Client: The target is bacterial small ribosomal subunit protein bS16: MVVIRLRRTGSKKKPFYQIVVTEKRNARNGKFIEKVGFFDPILKNKKYFLNRDRILYWKKNGAKLSKRVEKILSF
The starting nanobody, numbered sequentially, is: QVQLVESGGGSVQAGGSLRLSCAASGSISNFESMGWYRQAPGKQRELVAAINFLDKTKYADFVKGRFTISRDNAKNTVYLQMNSLKPEDTAVYYCKATGRYPGPDGEEYDYWGQGTQVTVSS

Modelled complex:
């Protein structure tokens, strides 16, 4: 099953997340199919960069968004 | 540079319906969100409804289920279906699109339409 979820990078002091398309069975911070954005929880402004066309493509083709990604991409 | 053109405004009796359209001069799939704001004379501009690129919606409390926002990416158009209109809905309605420049430090930017008048008579 294909999912869109966060992949943690960076350090414990400076967390940084990639938003990735991956197989559900893959390790959370392991291999992935495609990077479709990132999330920086430290920045003051809007904390995301999103490749919206690629996210829409994968969602249309059955990928499920993790709860964390859904919350980030909601209003 | 994107231009937003509203249409569908006009005069209607209380209880009536109108459908507003906001046509964009370019693709709307790349915008983070689009929405409708309104401004009555002597009042501040206020959010009515918004829709994001994943089709998640939000509505102001005063809407109370009477209005529905939708979009059609193929037509580069966002719609506001307004039902059960009240005289207090009388205002100029503005379309807004919000995007983000590419890159890690990309800034948000807004485009606004020119507005369309909605008048609801008792």
């Amino acid at each position: 099953m294909v999912v869109i979820r966060l992949r943690r990078t960076g350090s414990k002091k400076k967390p940084f997340y990639q938003i990735v398309v991956t197989e559900k069975r893959n390790a959370r911070n392991g291999k992935f199919i495609e990077k479709v954005g990132f999330f920086d929880p430290i920045l003051k402004n809007k904390k995301y960069f999103l490749n919206r066309d690629r996210i829409l493509y994968w969602k249309k083709n059955g990928a499920k968004l993790s709860k964390r990604v859904e919350k980030i991409l909601s209003f | 540079q994107v231009q937003l053109v509203e249409s569908g405004g006009g005069s209607v009796q209380a209880g009536g319906s109108l459908r507003l359209s906001c046509a964009a001069s370019g693709s709307i799939s790349n915008f983070e969100s689009m929405g409708w704001y309104r401004q009555a004379p002597g009042k501040q501009r206020e959010l009515v409804a918004a829709i994001n690129f994943l089709d998640k919606t939000k509505y102001a409390d005063f809407v109370k289920g009477r209005f529905t926002i939708s979009r059609d990416n193929a037509k580069n158009t966002v719609y506001l279906q307004m039902n059960s209109l009240k005289p207090e809905d009388t205002a100029v309605y503005y379309c807004k699109a919000t995007g983000r420049y590419p890159g890690p430090d990309g800034e948000e930017y807004d485009y606004w339409g020119q507005g369309t008048q909605v008048t609801v008579s008792s």

Consultant: All structures and binding effects here are computed predictions, with no experimental measurements behind them.

Client: The binder's F53, in CDR2, rests on target L50, R52, I55 and L73, while its R100 grazes target Y48. Does F53L/R100Y hurt binding?

Consultant: Yes, it hurts predicted binding, and no reliable pose emerges. Leucine may underfill that largely hydrophobic patch, though R100Y could also contribute.

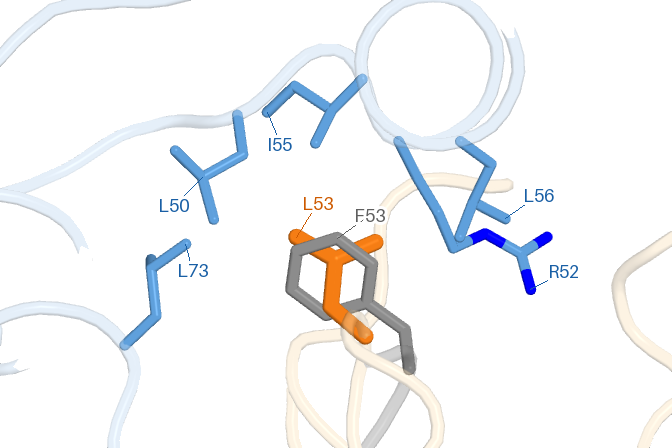
F53L beside target L50, R52, I55 and L73, with the old side chain gray, the new orange and the target blue. These views use one predicted model apiece and draw its polar contacts as dashes; the discussion ignores those that don't recur across predictions.

Client: Binder S33 sits against target F75. How does S33T/F53Q stack up against the starting template?

Consultant: Behind it in the predictions, with an uncertain pose. Polar glutamine probably suits F53's greasy site poorly.

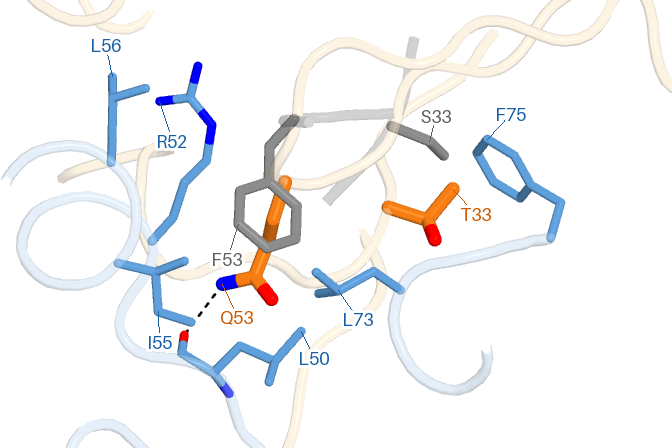
S33T/F53Q with target L50, I55, L73 and F75.

Client: Suppose we introduce N30T/K56Y/G103S. The old residues only brush the target: N30 at R52 and D53, K56 at F75, G103 at F38 and F49.

Consultant: Binding would likely improve, so this becomes the template. Y56 hydrogen-bonds to target E70 and packs against E70 and S74. Its ring and hydroxyl plausibly explain the gain, since T30 and S103 touch little. The binder does lose S29's bond to target D53 and F53's contact with L73.

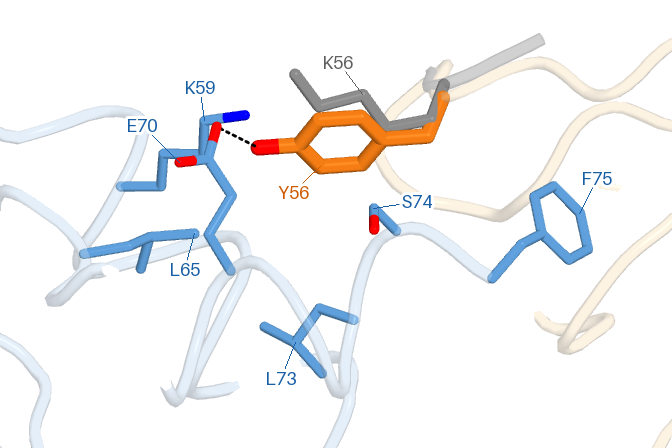
K56Y near target E70, L73 and S74.

Client: Besides Y56 on target E70 and S74, binder K58 lies on F75, and D105 has no steady partner. Is Y56P/K58N/D105P a stronger binder?

Consultant: No, it is predicted to be far weaker, with no dependable pose. It removes two contacting side chains, and the prolines may distort their loops.

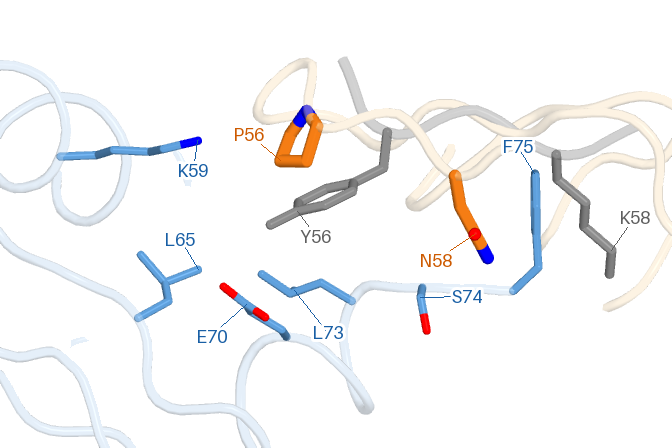
Y56P/K58N near target E70, S74 and F75.

Client: Binder N52 bonds to target L73's backbone and touches F75. Real talk, is N52R/Y56K bad news?

Consultant: Yes, predicted binding suffers badly, and the pose is unresolved. Losing tyrosine's hold on target E70 is a possible cause, but the mutations aren't separated.

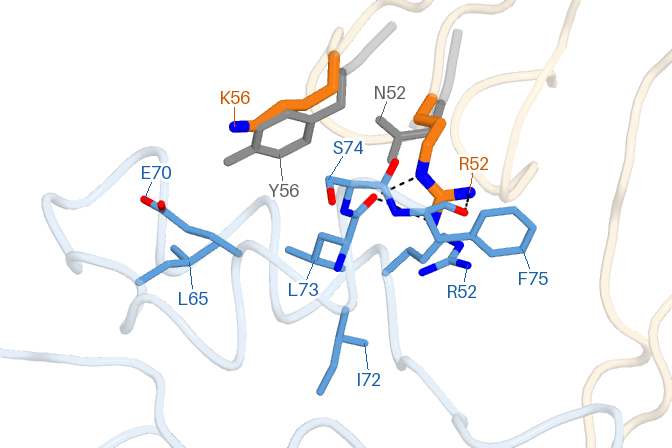
N52R/Y56K near target E70, L73 and F75.

Client: Binder A50 and K58 pack against target F75, which T57 skims. Does A50M/T57M/K58L hurt?

Consultant: Yes, modelled binding drops, without a trustworthy pose. Extra hydrophobic side chains around F75 apparently aren't enough.

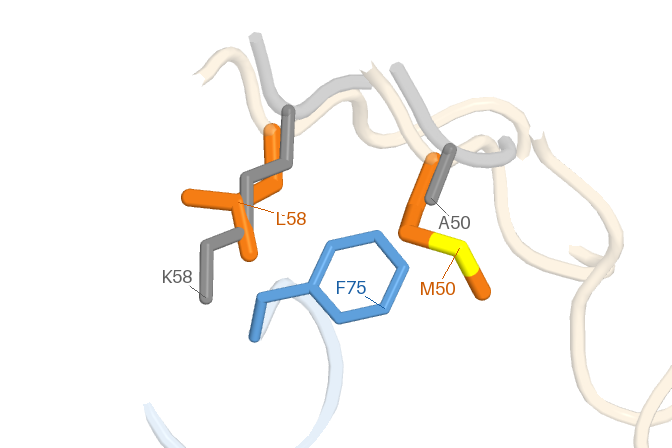
A50M/K58L beside target F75.

Client: In CDR3, neither G99 nor Y101 steadily touches the target. How does G99Y/Y101P compare with the template?

Consultant: It is predicted to be ahead, and both mutations carry forward. Y99 has no steady contact, and P101 only grazes target F49 and R52. Elsewhere, binder T30 gains contact with D53, P104 with F49, and R100's backbone bonds to R52. The benefit may be indirect, through loop shape.

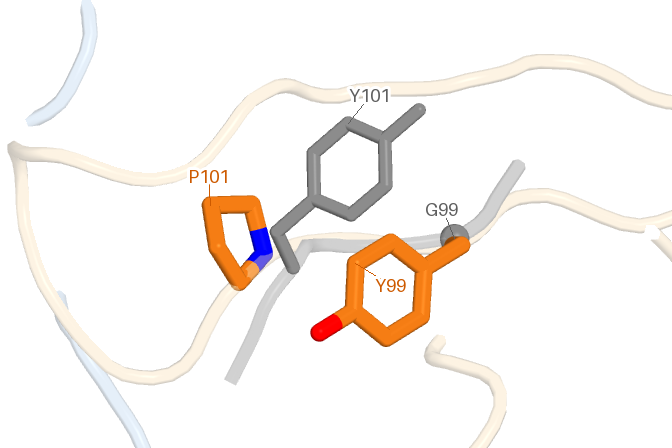
G99Y/Y101P, with no target residue close enough to draw.

Client: Binder T30 now meets target D53, A50 meets F75, and P102 brushes F38, F49, L50 and N51. What would T30V/A50R/P102G do?

Consultant: Binding would probably weaken. V30 leaves target D53, though R50 keeps F75 and R100 gains a bond to Y48. Losing threonine's hydroxyl or proline's stiffness might be responsible.

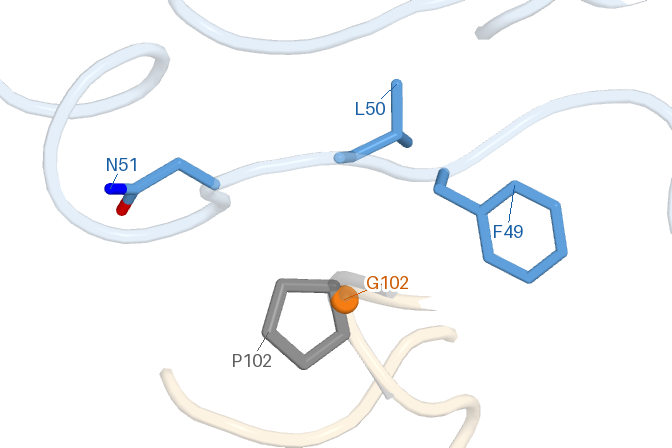
P102G near target F49, L50 and N51.

Client: Binder Y56 holds target E70, L73 and S74, Y99 has no steady partner, and P102 and S103 skim F49. Is Y56K/Y99R/P102I/S103G stronger?

Consultant: No, far weaker by prediction. I102 packs against target F49, but K56 merely grazes F75, and binder T30 and L54 lose D53 and K59 respectively. Tyrosine's lost contacts probably outweigh the gain.

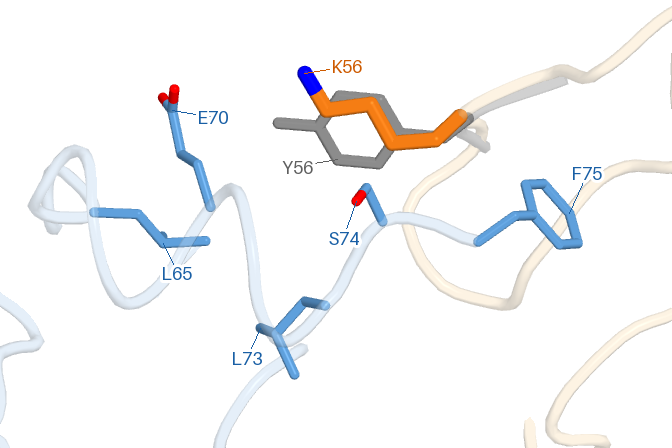
Y56K near target E70, L73 and S74.

Client: Binder F31 lightly touches target R52. Is F31R/Y56R/P102Q, again replacing that tyrosine and proline, bad news?

Consultant: Yes, computed binding falls sharply, despite salt bridges from R31 to target D53 and R56 to E70. R56 also sits near the target's positive K59, and packing on target D53, R52 and L73 is lost. Repulsion and poorer fit may outweigh the bridges.

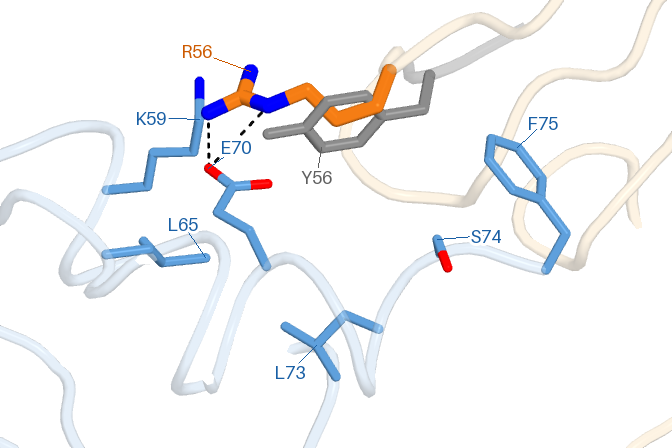
Y56R near target K59 and E70.

Client: Binder E32 forms a salt bridge with target R52, N52 holds L73 and F75, T57 skims F75, and D55 has no steady contact. Does E32D/N52R/D55G/T57S hurt?

Consultant: No, it helps predicted binding, giving a new template. The binder's R52 hydrogen-bonds to the backbones of target I72, L73 and S74 and packs on L73 and F75. Arginine suits the exposed carbonyls at a helix end, so the earlier N52R/Y56K loss may reflect Y56K. D32 still touches target R52 without the bridge, binder S29 and T30 bond to D53, and S33 leaves F75. No mutation can take sole credit.

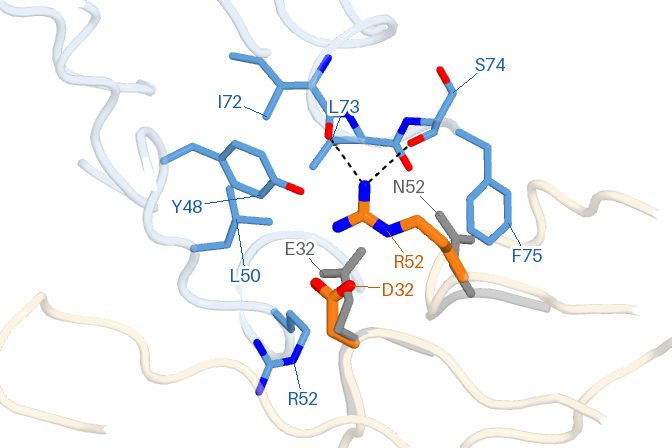
E32D/N52R with target R52, I72, L73, S74 and F75.

Client: Binder L54 nestles against target I55, L56, K59 and L73, while F31 brushes R52 and I51 brushes F75. Where does F31S/I51L/L54N stand?

Consultant: Far behind the template in the predictions, with no convincing pose. Asparagine likely matches leucine's oily surroundings poorly.

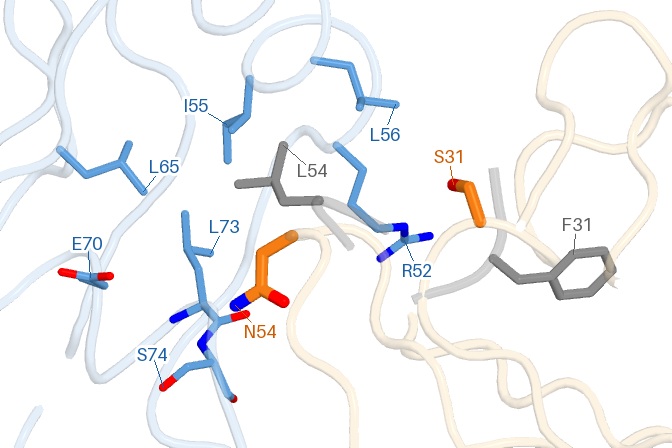
F31S/L54N laid onto the template's pose, near target R52, I55, L56 and L73.

Client: Binder S29 and T30 bond to target D53, Y56 to E70, and P104 rests on F38 and F49. Suppose we make S29T/T30N/Y56K/P104I?

Consultant: Binding would probably weaken greatly, and the pose is uncertain. All three CDRs have contacts altered, so the cause can't be localized.

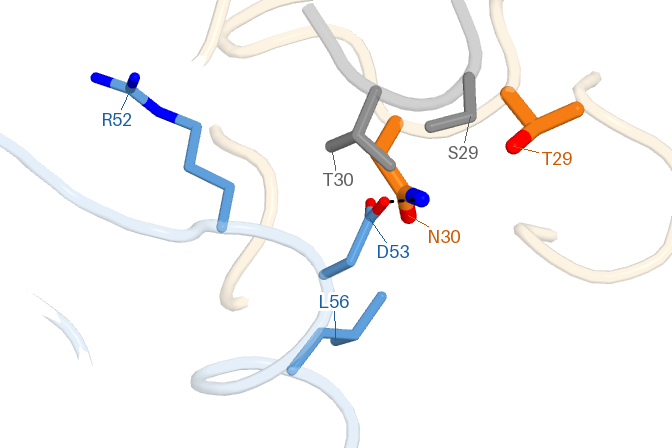
S29T/T30N near target R52, D53 and L56.

Client: Binder A50 sits against target F75, with I51 at its fringe. Is A50Q/I51L stronger?

Consultant: No, it is computed to be much weaker and lacks a reliable pose. Every larger residue at 50 accompanies a loss, hinting at limited room, although I51L could matter too.

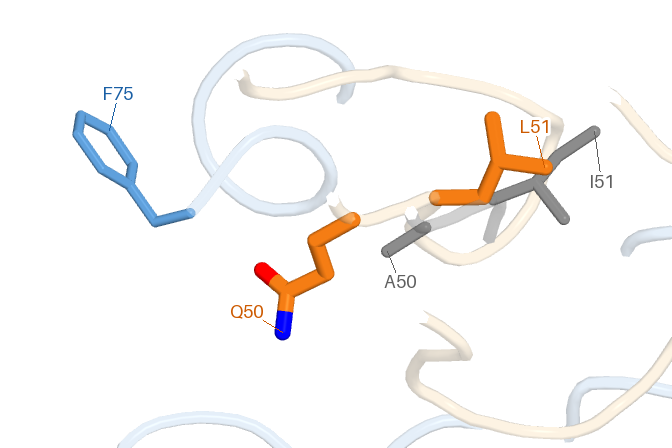
A50Q/I51L beside target F75.

Client: Binder D32 touches target R52, K58 lies on F75, and S57 skims it. Is D32Y/S57L/K58D bad news?

Consultant: Yes, predicted binding suffers heavily, leaving no clear pose. Tyrosine removes an acid beside target R52, and aspartate probably covers F75 less well than lysine's long chain.

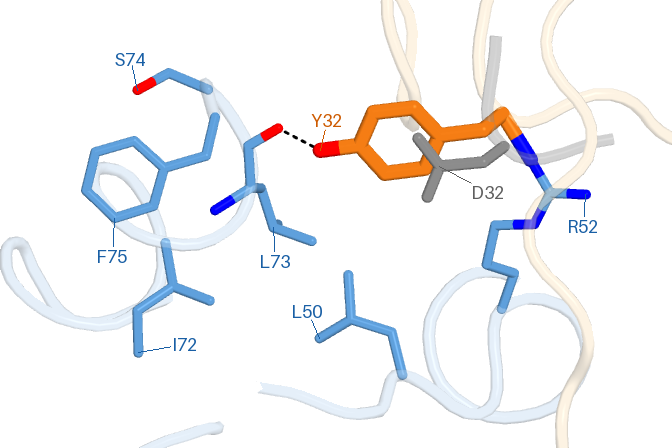
D32Y near target L50, R52 and L73.

Client: Does F31Y/I51T/L54W hurt, given binder L54's contacts with target I55, L56, K59 and L73, and the glancing ones of F31 and I51?

Consultant: Yes, severely, in the model. W54 keeps target K59 and L73 and reaches L65, but leaves I55 and L56. Despite gains including a D32 salt bridge, binder R100 loses its bond to Y48 and P104 leaves F49. The bulky ring may shift the binder.

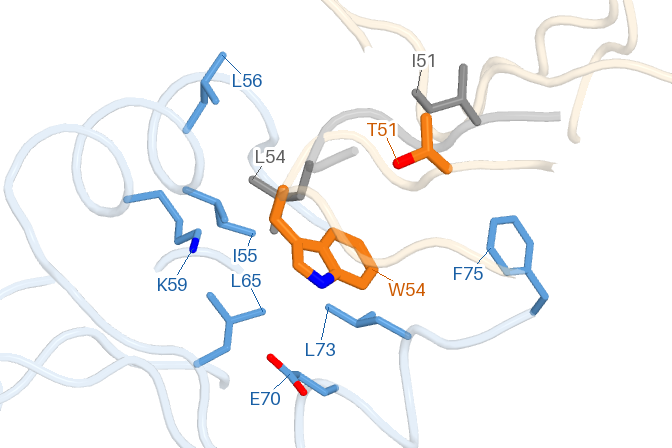
I51T/L54W near target I55, L56, K59, L65 and L73.

Client: Binder Y56 bonds to target E70, S57 brushes F75, and P104 covers F38 and F49. How does Y56K/S57T/P104I stack up?

Consultant: Far behind the template, by prediction, with the pose in doubt. S57T restores an earlier residue, so suspicion falls on the other mutations.

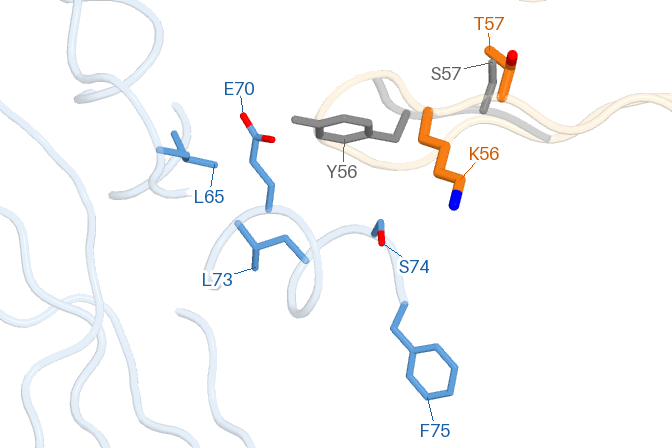
Y56K/S57T near target E70, S74 and F75.

Client: Binder F53 spans target L50, R52, I55, L56 and L73. F31 and Y99 graze R52, and S103 grazes F38 and F49. What happens with F31Q/F53L/Y99D/S103R?

Consultant: Binding would likely drop steeply, and no credible pose appears. Shrinking F53 again looks costly, though it isn't isolated.

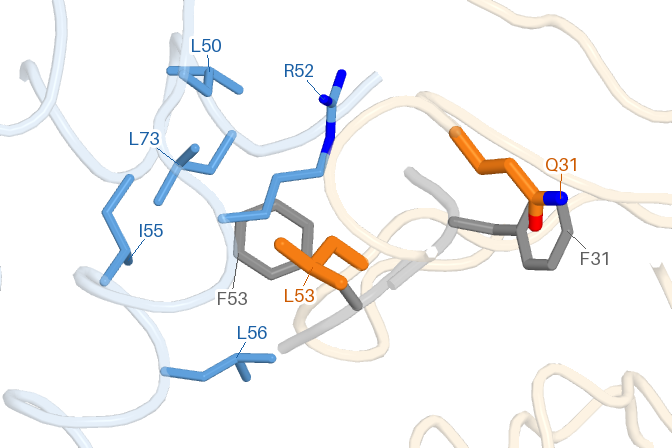
F31Q/F53L near target L50, R52, I55 and L73.

Client: Binder D32 touches target R52, Y56 holds E70, L73 and S74, and P102 skims L50. Is D32E/Y56K/P102I stronger?

Consultant: No, predicted binding is far weaker. E32 restores the salt bridge and I102 packs on target L50, but K56 only brushes F75 and T30 loses its bond to D53. Every Y56K design falls sharply, suggesting the tyrosine matters.

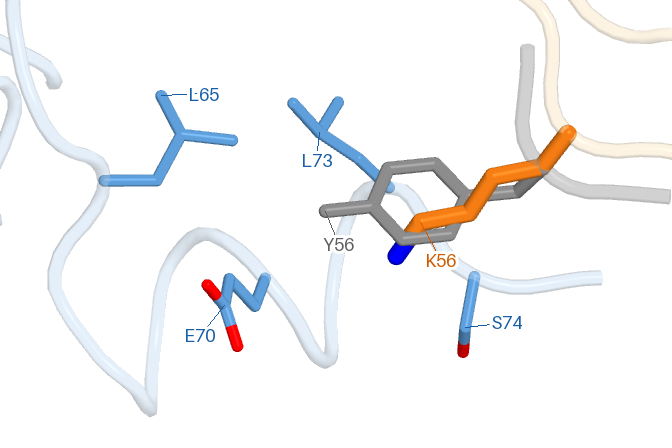
Y56K near target E70, L73 and S74.

Client: Which design comes out best?

Consultant: The one carrying N30T/E32D/N52R/D55G/K56Y/T57S/G99Y/Y101P/G103S. It is predicted to bind far better than the start, with moderate confidence in its interface: QVQLVESGGGSVQAGGSLRLSCAASGSISTFDSMGWYRQAPGKQRELVAAIRFLGYSKYADFVKGRFTISRDNAKNTVYLQMNSLKPEDTAVYYCKATYRPPSPDGEEYDYWGQGTQVTVSS

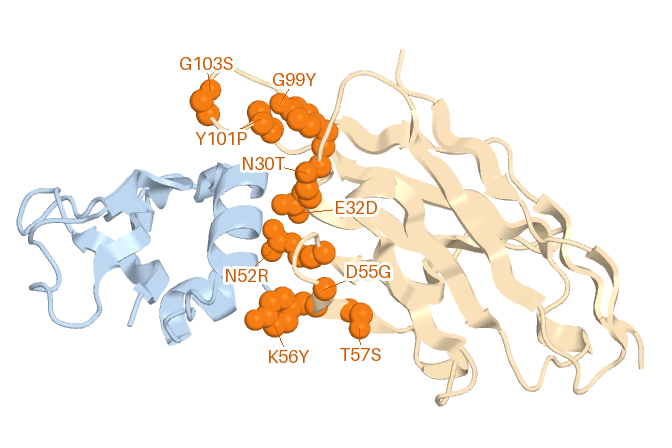
The final complex, target pale blue and binder pale orange, with changed side chains as orange spheres.

Client: What does this target want from a binder?

Consultant: The predictions favor a CDR2 with F53 and L54 on the hydrophobic patch around target I55, L56 and L73, tyrosine at 56 reaching E70, and arginine at 52 bonding to the backbone of I72 through S74. Small A50 and long K58 flank target F75. Binder S29 and T30 offer hydroxyls to D53, and D32 meets target R52. In CDR3, R100 holds Y48, while P104 covers F38 and F49.

They disfavor smaller or polar residues at 53, polar or bulky ones at 54, larger ones at 50, positive charge or proline at 56, and trading packing for salt bridges. Since mutations always come in groups, each preference remains an inference.